User: An exposed methionine sits on a helix of my target, a 5'-deoxynucleotidase from Galdieria, and an 85-residue minibinder is modelled against it.

Target: MNSDTEPLCFTENEASSSNLLEFLLLCGKLKETKRKGWVDHHIRYPESVSDHMYRMALFCFCSCPNHLNRDKLVKLALVHDLGESLVGDITPHDGISPEEKNRKEAEAFRKIRDEYLSSCTVGQELYDLWNEYENNLSEEAKFVKQVDKLEMLIQAFEYERDQHMDLSDFFMSSSHCIHNDKLLGILKLLQARRGEWRRSIR

Starting binder: SPNYDAMNIKQLMEALVEQYVKLEDRMAAGDDDPEMLALIEEVERFYGAYLESKDNMPPGAPNAPAIEQRFAKEAIRLIRLMEAQ

Predicted starting complex, target first:
Amino acid sequence: MNSDTEPLCFTENEASSSNLLEFLLLCGKLKETKRKGWVDHHIRYPESVSDHMYRMALFCFCSCPNHLNRDKLVKLALVHDLGESLVGDITPHDGISPEEKNRKEAEAFRKIRDEYLSSCTVGQELYDLWNEYENNLSEEAKFVKQVDKLEMLIQAFEYERDQHMDLSDFFMSSSHCIHNDKLLGILKLLQARRGEWRRSIR
Amino acid sequence: SPNYDAMNIKQLMEALVEQYVKLEDRMAAGDDDPEMLALIEEVERFYGAYLESKDNMPPGAPNAPAIEQRFAKEAIRLIRLMEAQ
Repeated sequence: MNSDTEPLCFTENEASSSNLLEFLLLCGKLKETKRKGWVDHHIRYPESVSDHMYRMALFCFCSCPNHLNRDKLVKLALVHDLGESLVGDITPHDGISPEEKNRKEAEAFRKIRDEYLSSCTVGQELYDLWNEYENNLSEEAKFVKQVDKLEMLIQAFEYERDQHMDLSDFFMSSSHCIHNDKLLGILKLLQARRGEWRRSIR
Repeated sequence: SPNYDAMNIKQLMEALVEQYVKLEDRMAAGDDDPEMLALIEEVERFYGAYLESKDNMPPGAPNAPAIEQRFAKEAIRLIRLMEAQ
């Protein structure tokens, strides 16, 4: 940190500290926001958006390819769904066009930047990370989008096993999205574990 | 085999999933027949396209029945191909 430059978010004044607290309280809503895809499938005790984001970030930390920026992957995972603290988890089943979903999320990130983090540069960084993810602007974003799908498939298997449900439609719709070699290796292991489990209960 | 021509789109997609699961179980058990694997990929792409089409359809769109009929015909084709495996 360079004392001669524009402050990030945490400055020495009380207004900056108060704004950060309000932002953290907003982030806390993600812990209460249930993943809509699981709610729509009647999963008992569905995970929160923050649960998903946390495991994605950890997954990115552990699986980063040598040619990608690990810190960027982790930031993308942690930031991409922050807007859901304001607009909720919008899924394809909500009848909202991709363009309308993008508009709502962009507006949420502008609100975070302009109202919660207005006196520092980190708000713009959060917006830029969301935009990078949303629009596939980097190889890192493309990788994290695959982690998003694979993390979801891991969760789907856990729900199938623990709640005795059939979530094959998630696997049918998303398995083909994964093409990075390391992630494909993990997917194949997941599919084998799932197959073993399904055979064991027949 | 069931009368797929009498099924609505929801019933057809349920039947598609049932056949897909049988092939997915074979793949997970180590079956690497190239024709089966290619069919699995084709079914996955089709199902993704169907979900995308359904999610992007405005409520009450005038062309929705025709689009649904095209997806229904393709679903029947894929179900029959999977049954033949």

What am I looking at?

Model: That methionine is M172, and the binder's first and second helices both lie against it. Every swap is in the binder, and residues numbered above 85 belong to the target. All structures and outcomes here are predictions, with no binding measurements behind them.

User: E44, on the second helix, rests against M172. Tell me whether E44M affects binding.

Model: It seems to: predicted binding weakens, so the start remains the working design. The variant has no reliable pose, which leaves the cause unclear.

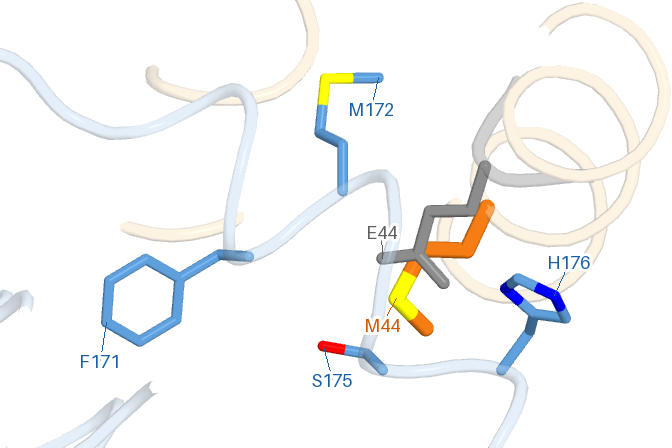
E44M near F171, M172, S175 and H176, with the old side chain gray, the new one orange and target residues blue. In every panel, a dashed line is a polar contact in that particular model; the text counts only contacts that most of the models share.

User: L16, on the first helix, also touches M172. Your verdict on L16K: tighter, looser or the same?

Model: Looser, by prediction. Again no dependable pose emerges. A charged lysine is probably a poor partner for a greasy methionine.

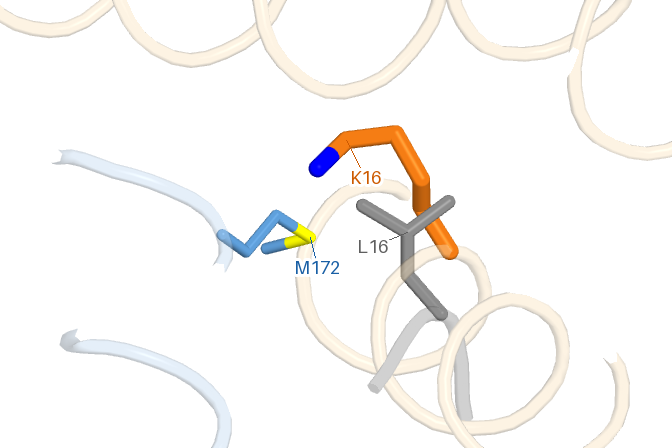
L16K beside M172.

User: Its neighbor V17 leans on M172 too. Does V17L improve binding?

Model: Yes, the predicted gain is large, and this becomes the working design. Leucine keeps M172 and adds S168 and D169, while the binder's Y47 lets go of D169. Its longer reach likely fills space that valine leaves empty.

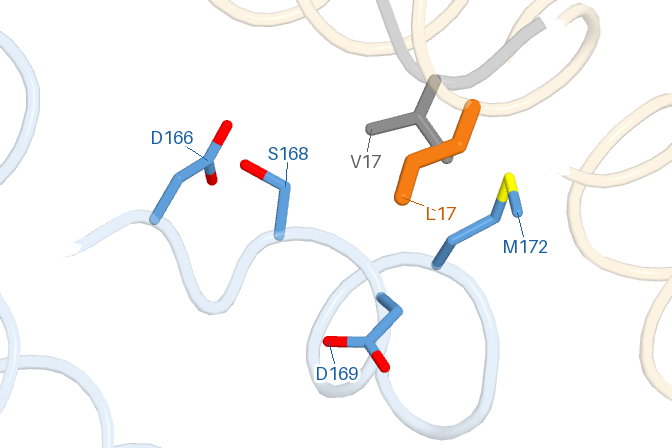
V17L with D166, S168, D169 and M172.

User: L17 now lies across S168, D169 and M172. True or false: L17E changes binding very little.

Model: False; modelled binding deteriorates sharply. Glutamate keeps those contacts and hydrogen bonds to the D169 backbone, but its negative charge sits close to D166 and D169. Repulsion probably outweighs the new bond.

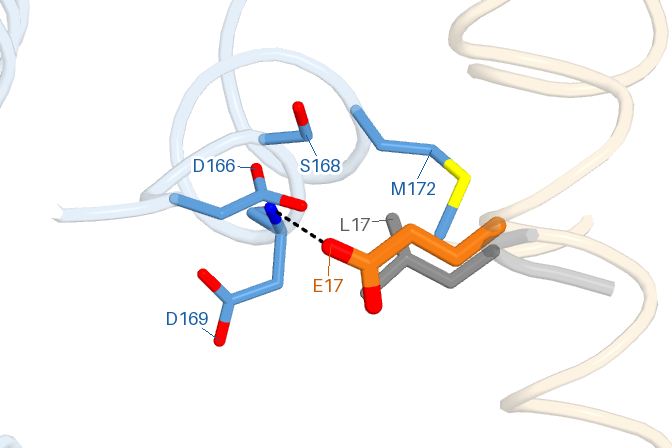
L17E among D166, S168, D169 and M172.

User: Y20, a turn further along, contacts M172. Does Y20W make a difference?

Model: It seems to: predicted binding improves greatly, and W20 joins L17 in the working design. Tryptophan reaches F171 as well as M172, though the binder's E24 loses a salt bridge to R198. The broader ring plausibly buries more of this nonpolar patch.

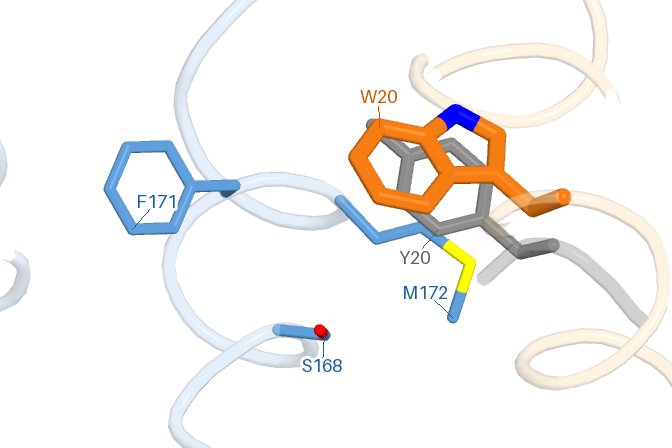
Y20W with S168, F171 and M172.

User: On the second helix, Y47 covers M172 and S173. Is Y47R tighter, looser or the same?

Model: Much looser in the prediction. Arginine keeps both contacts, forms a salt bridge with D169 and hydrogen bonds to S173, while E44 gains a backbone hydrogen bond with H176. These additions apparently cannot replace the tyrosine ring's fit.

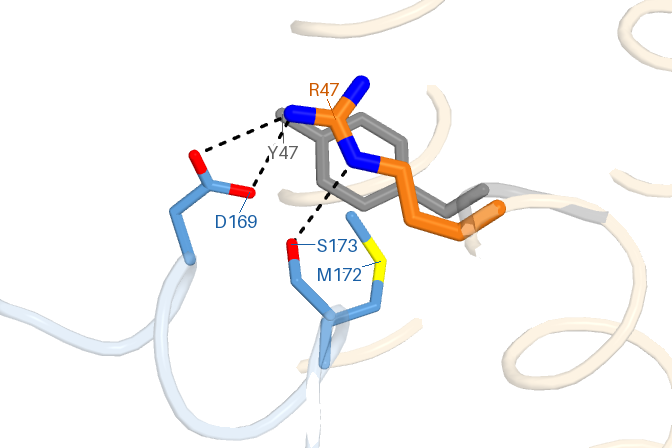
Y47R with D169, M172 and S173.

User: A28, on the first helix, only grazes Q191, A192 and G195. Does A28S help?

Model: Yes, predicted binding improves, and the working design now carries L17, W20 and S28. The serine hydrogen bonds to R199, and the binder's D25 shifts its salt bridge from R198 to R199. A small hydroxyl seems to suit this polar edge.

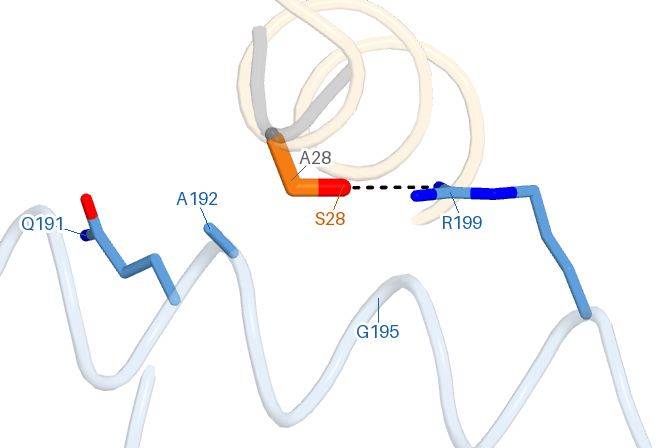
A28S near Q191, A192, G195 and R199.

User: E44 now touches M172 and H176 and hydrogen bonds to the H176 backbone. True or false: E44R matters very little.

Model: False; computed binding falls steeply, and no trustworthy pose remains. Since methionine also does worse here, glutamate's acidic group may be what counts, though neither variant shows how.

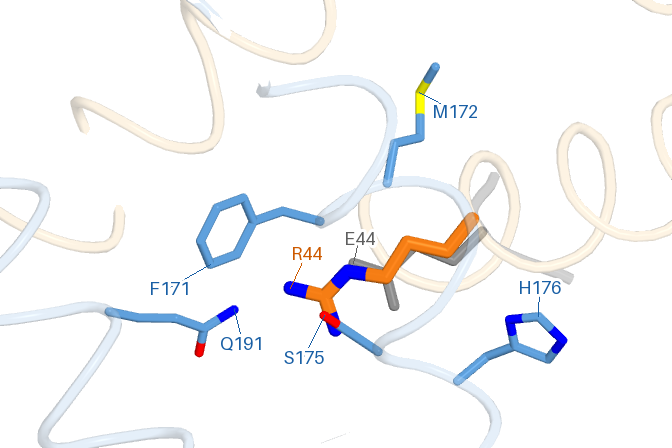
E44R near F171, M172, S175, H176 and Q191.

User: With S28 in place, Y47 still sits on M172 and S173. Tell me whether Y47R affects binding in this setting.

Model: It seems to: predicted binding weakens. Arginine again touches both and pairs with D169, this time without the hydrogen bond to S173. The salt bridge is perhaps too exposed to water to repay the loss of the ring.

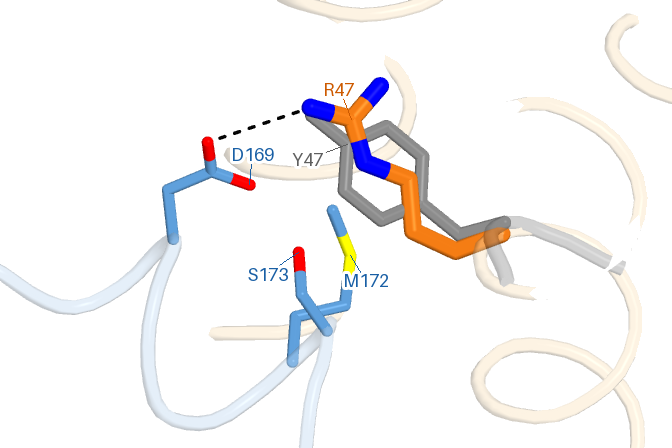
Y47R in the S28-containing binder, with D169, M172 and S173.

User: And your verdict on Y47W, at that same contact with M172 and S173?

Model: Far looser, as modelled. Tryptophan touches the same residues, so the contacts don't explain the drop. Taken with arginine, it suggests that tyrosine's particular size and shape matter.

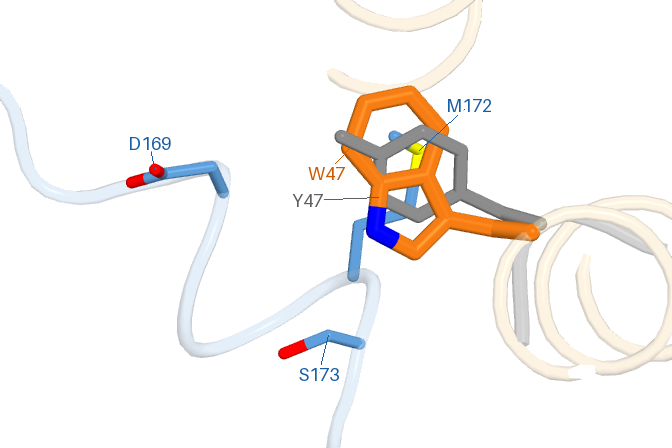
Y47W with D169, M172 and S173.

User: L16 still rests on M172. Does L16Y improve binding?

Model: No, it is predicted to make binding much worse. Tyrosine still meets M172 and gains no new partner. Like lysine, it is longer and more polar than leucine, and either trait could disturb the fit.

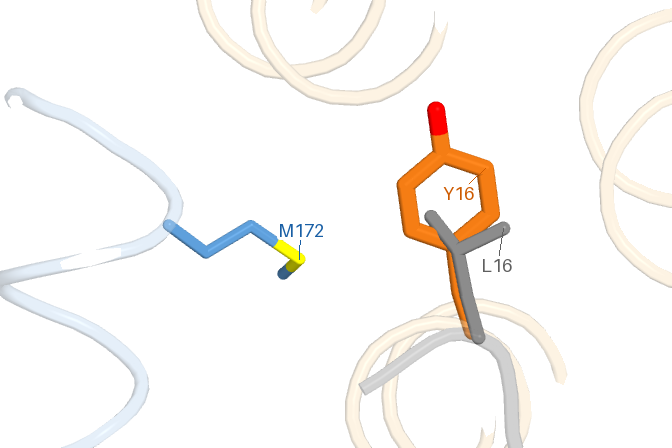
L16Y beside M172.

User: L17 spans S168, D169 and M172. True or false: L17I changes little.

Model: False; expected binding deteriorates badly. Isoleucine holds only M172, just as valine does. Both branch right next to the backbone, which likely keeps them from following leucine toward S168 and D169.

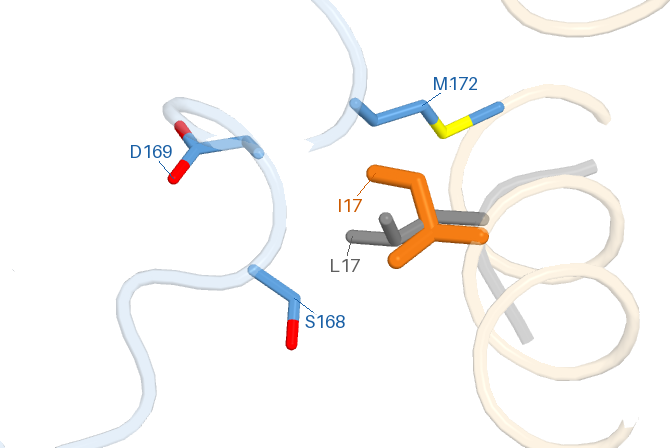
L17I with S168, D169 and M172.

User: A29, on the first helix, just brushes R199. Does A29Y have an effect?

Model: It seems to: predicted binding weakens greatly. The ring settles against R199, D25 loses its salt bridge there, and both E24 and D25 pair with R198. The added bulk may disrupt a better arrangement of charges.

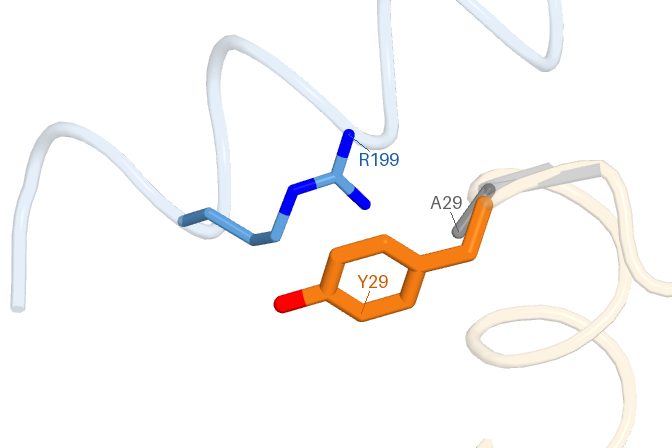
A29Y beside R199.

User: R45, on the second helix, lies against H176. Is R45H tighter, looser or the same?

Model: About the same by prediction, so the working design keeps arginine. Histidine also rests on H176, suggesting that this contact doesn't depend on arginine's length or charge.

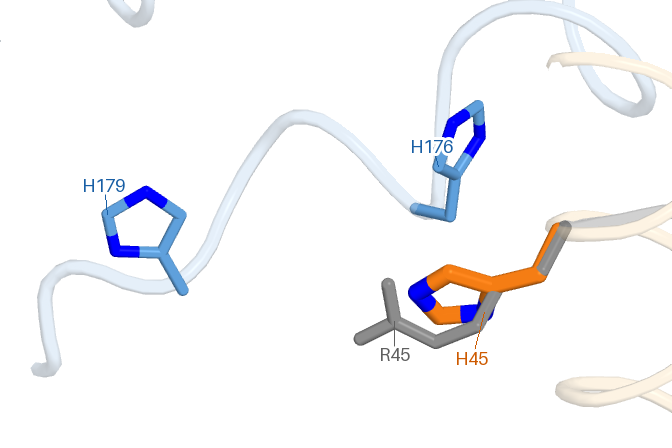
R45H near H176 and H179.

User: V43, on that same helix, hardly reaches M172. Does V43Q improve binding?

Model: No, computed binding is much worse. Glutamine makes fuller contact with M172, but possibly at the price of burying a polar amide in greasy surroundings.

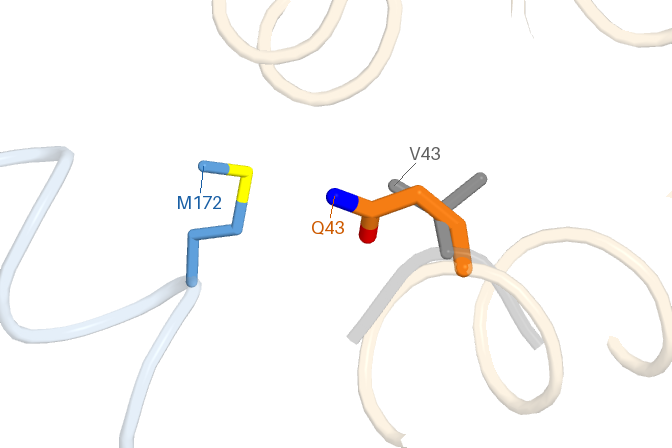
V43Q beside M172.

User: E24, on the first helix, forms a salt bridge with R194. True or false: E24R leaves binding nearly unchanged.

Model: False; predicted binding deteriorates. The bridge disappears and the arginine merely skims Q191. Elsewhere, D25 moves from R199 to R198, S28 gains a backbone hydrogen bond with R199, and E44 no longer nestles against H176. A positive charge probably sits poorly facing this arginine-rich helix.

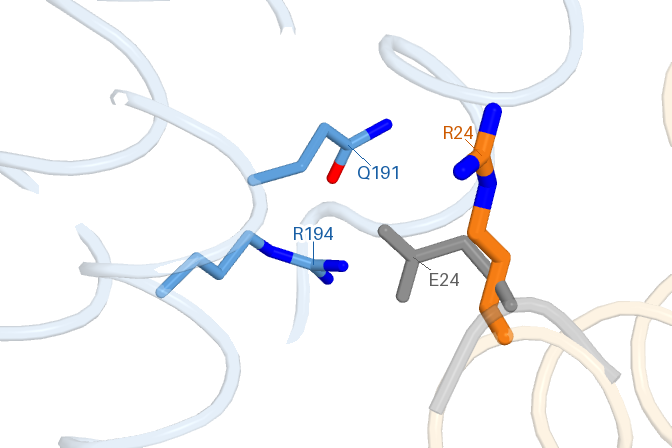
E24R near Q191 and R194.

User: Next door, D25 forms salt bridges with R199 and R202. Tell me whether D25T affects binding.

Model: It seems to: modelled binding weakens sharply. Threonine scarcely touches either arginine, and losing the negative charge that pairs with them is the likely cause.

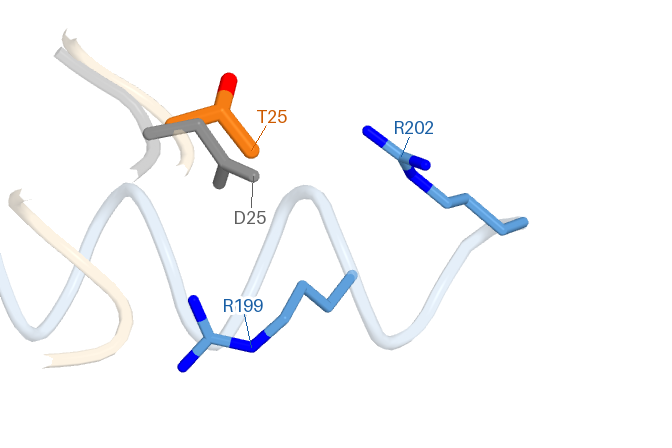
D25T near R199 and R202.

User: Which design comes out best overall?

Model: The one carrying V17L/Y20W/A28S. It is predicted to bind far better than the start, and its modelled interface is confident.

Final binder: SPNYDAMNIKQLMEALLEQWVKLEDRMSAGDDDPEMLALIEEVERFYGAYLESKDNMPPGAPNAPAIEQRFAKEAIRLIRLMEAQ

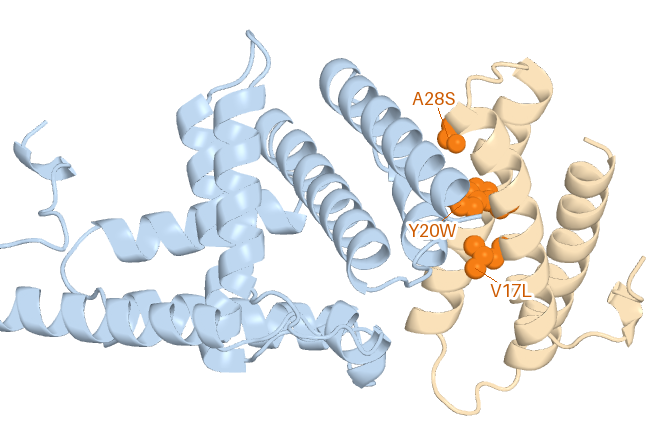
The whole final complex, with the target pale blue, the binder pale orange and the side chains that differ from the start as orange spheres.

User: So what does this target want from a binder?

Model: The predictions favor a closely fitted, mostly nonpolar cradle around M172: leucine at binder position 16, leucine at 17 extending to S168 and D169, tryptophan at 20 reaching F171, and tyrosine at 47 covering S173. Beside it, they favor glutamate at 44 against H176, while position 45 accepts arginine or histidine.

Along the target's arginine-rich stretch, they favor acids and a small polar group: E24 for R194, D25 for R199 and R202, and S28 for R199. The binder's D55 also touches P92, but no variant tests that contact.

They disfavor a negative charge or branching next to the backbone at 17, lysine or tyrosine at 16, arginine or tryptophan at 47, glutamine at 43, a bulky ring at 29, and giving up the acids at 24, 25 or 44. An extra contact is not enough in itself, since several variants gain one and are still predicted to bind worse.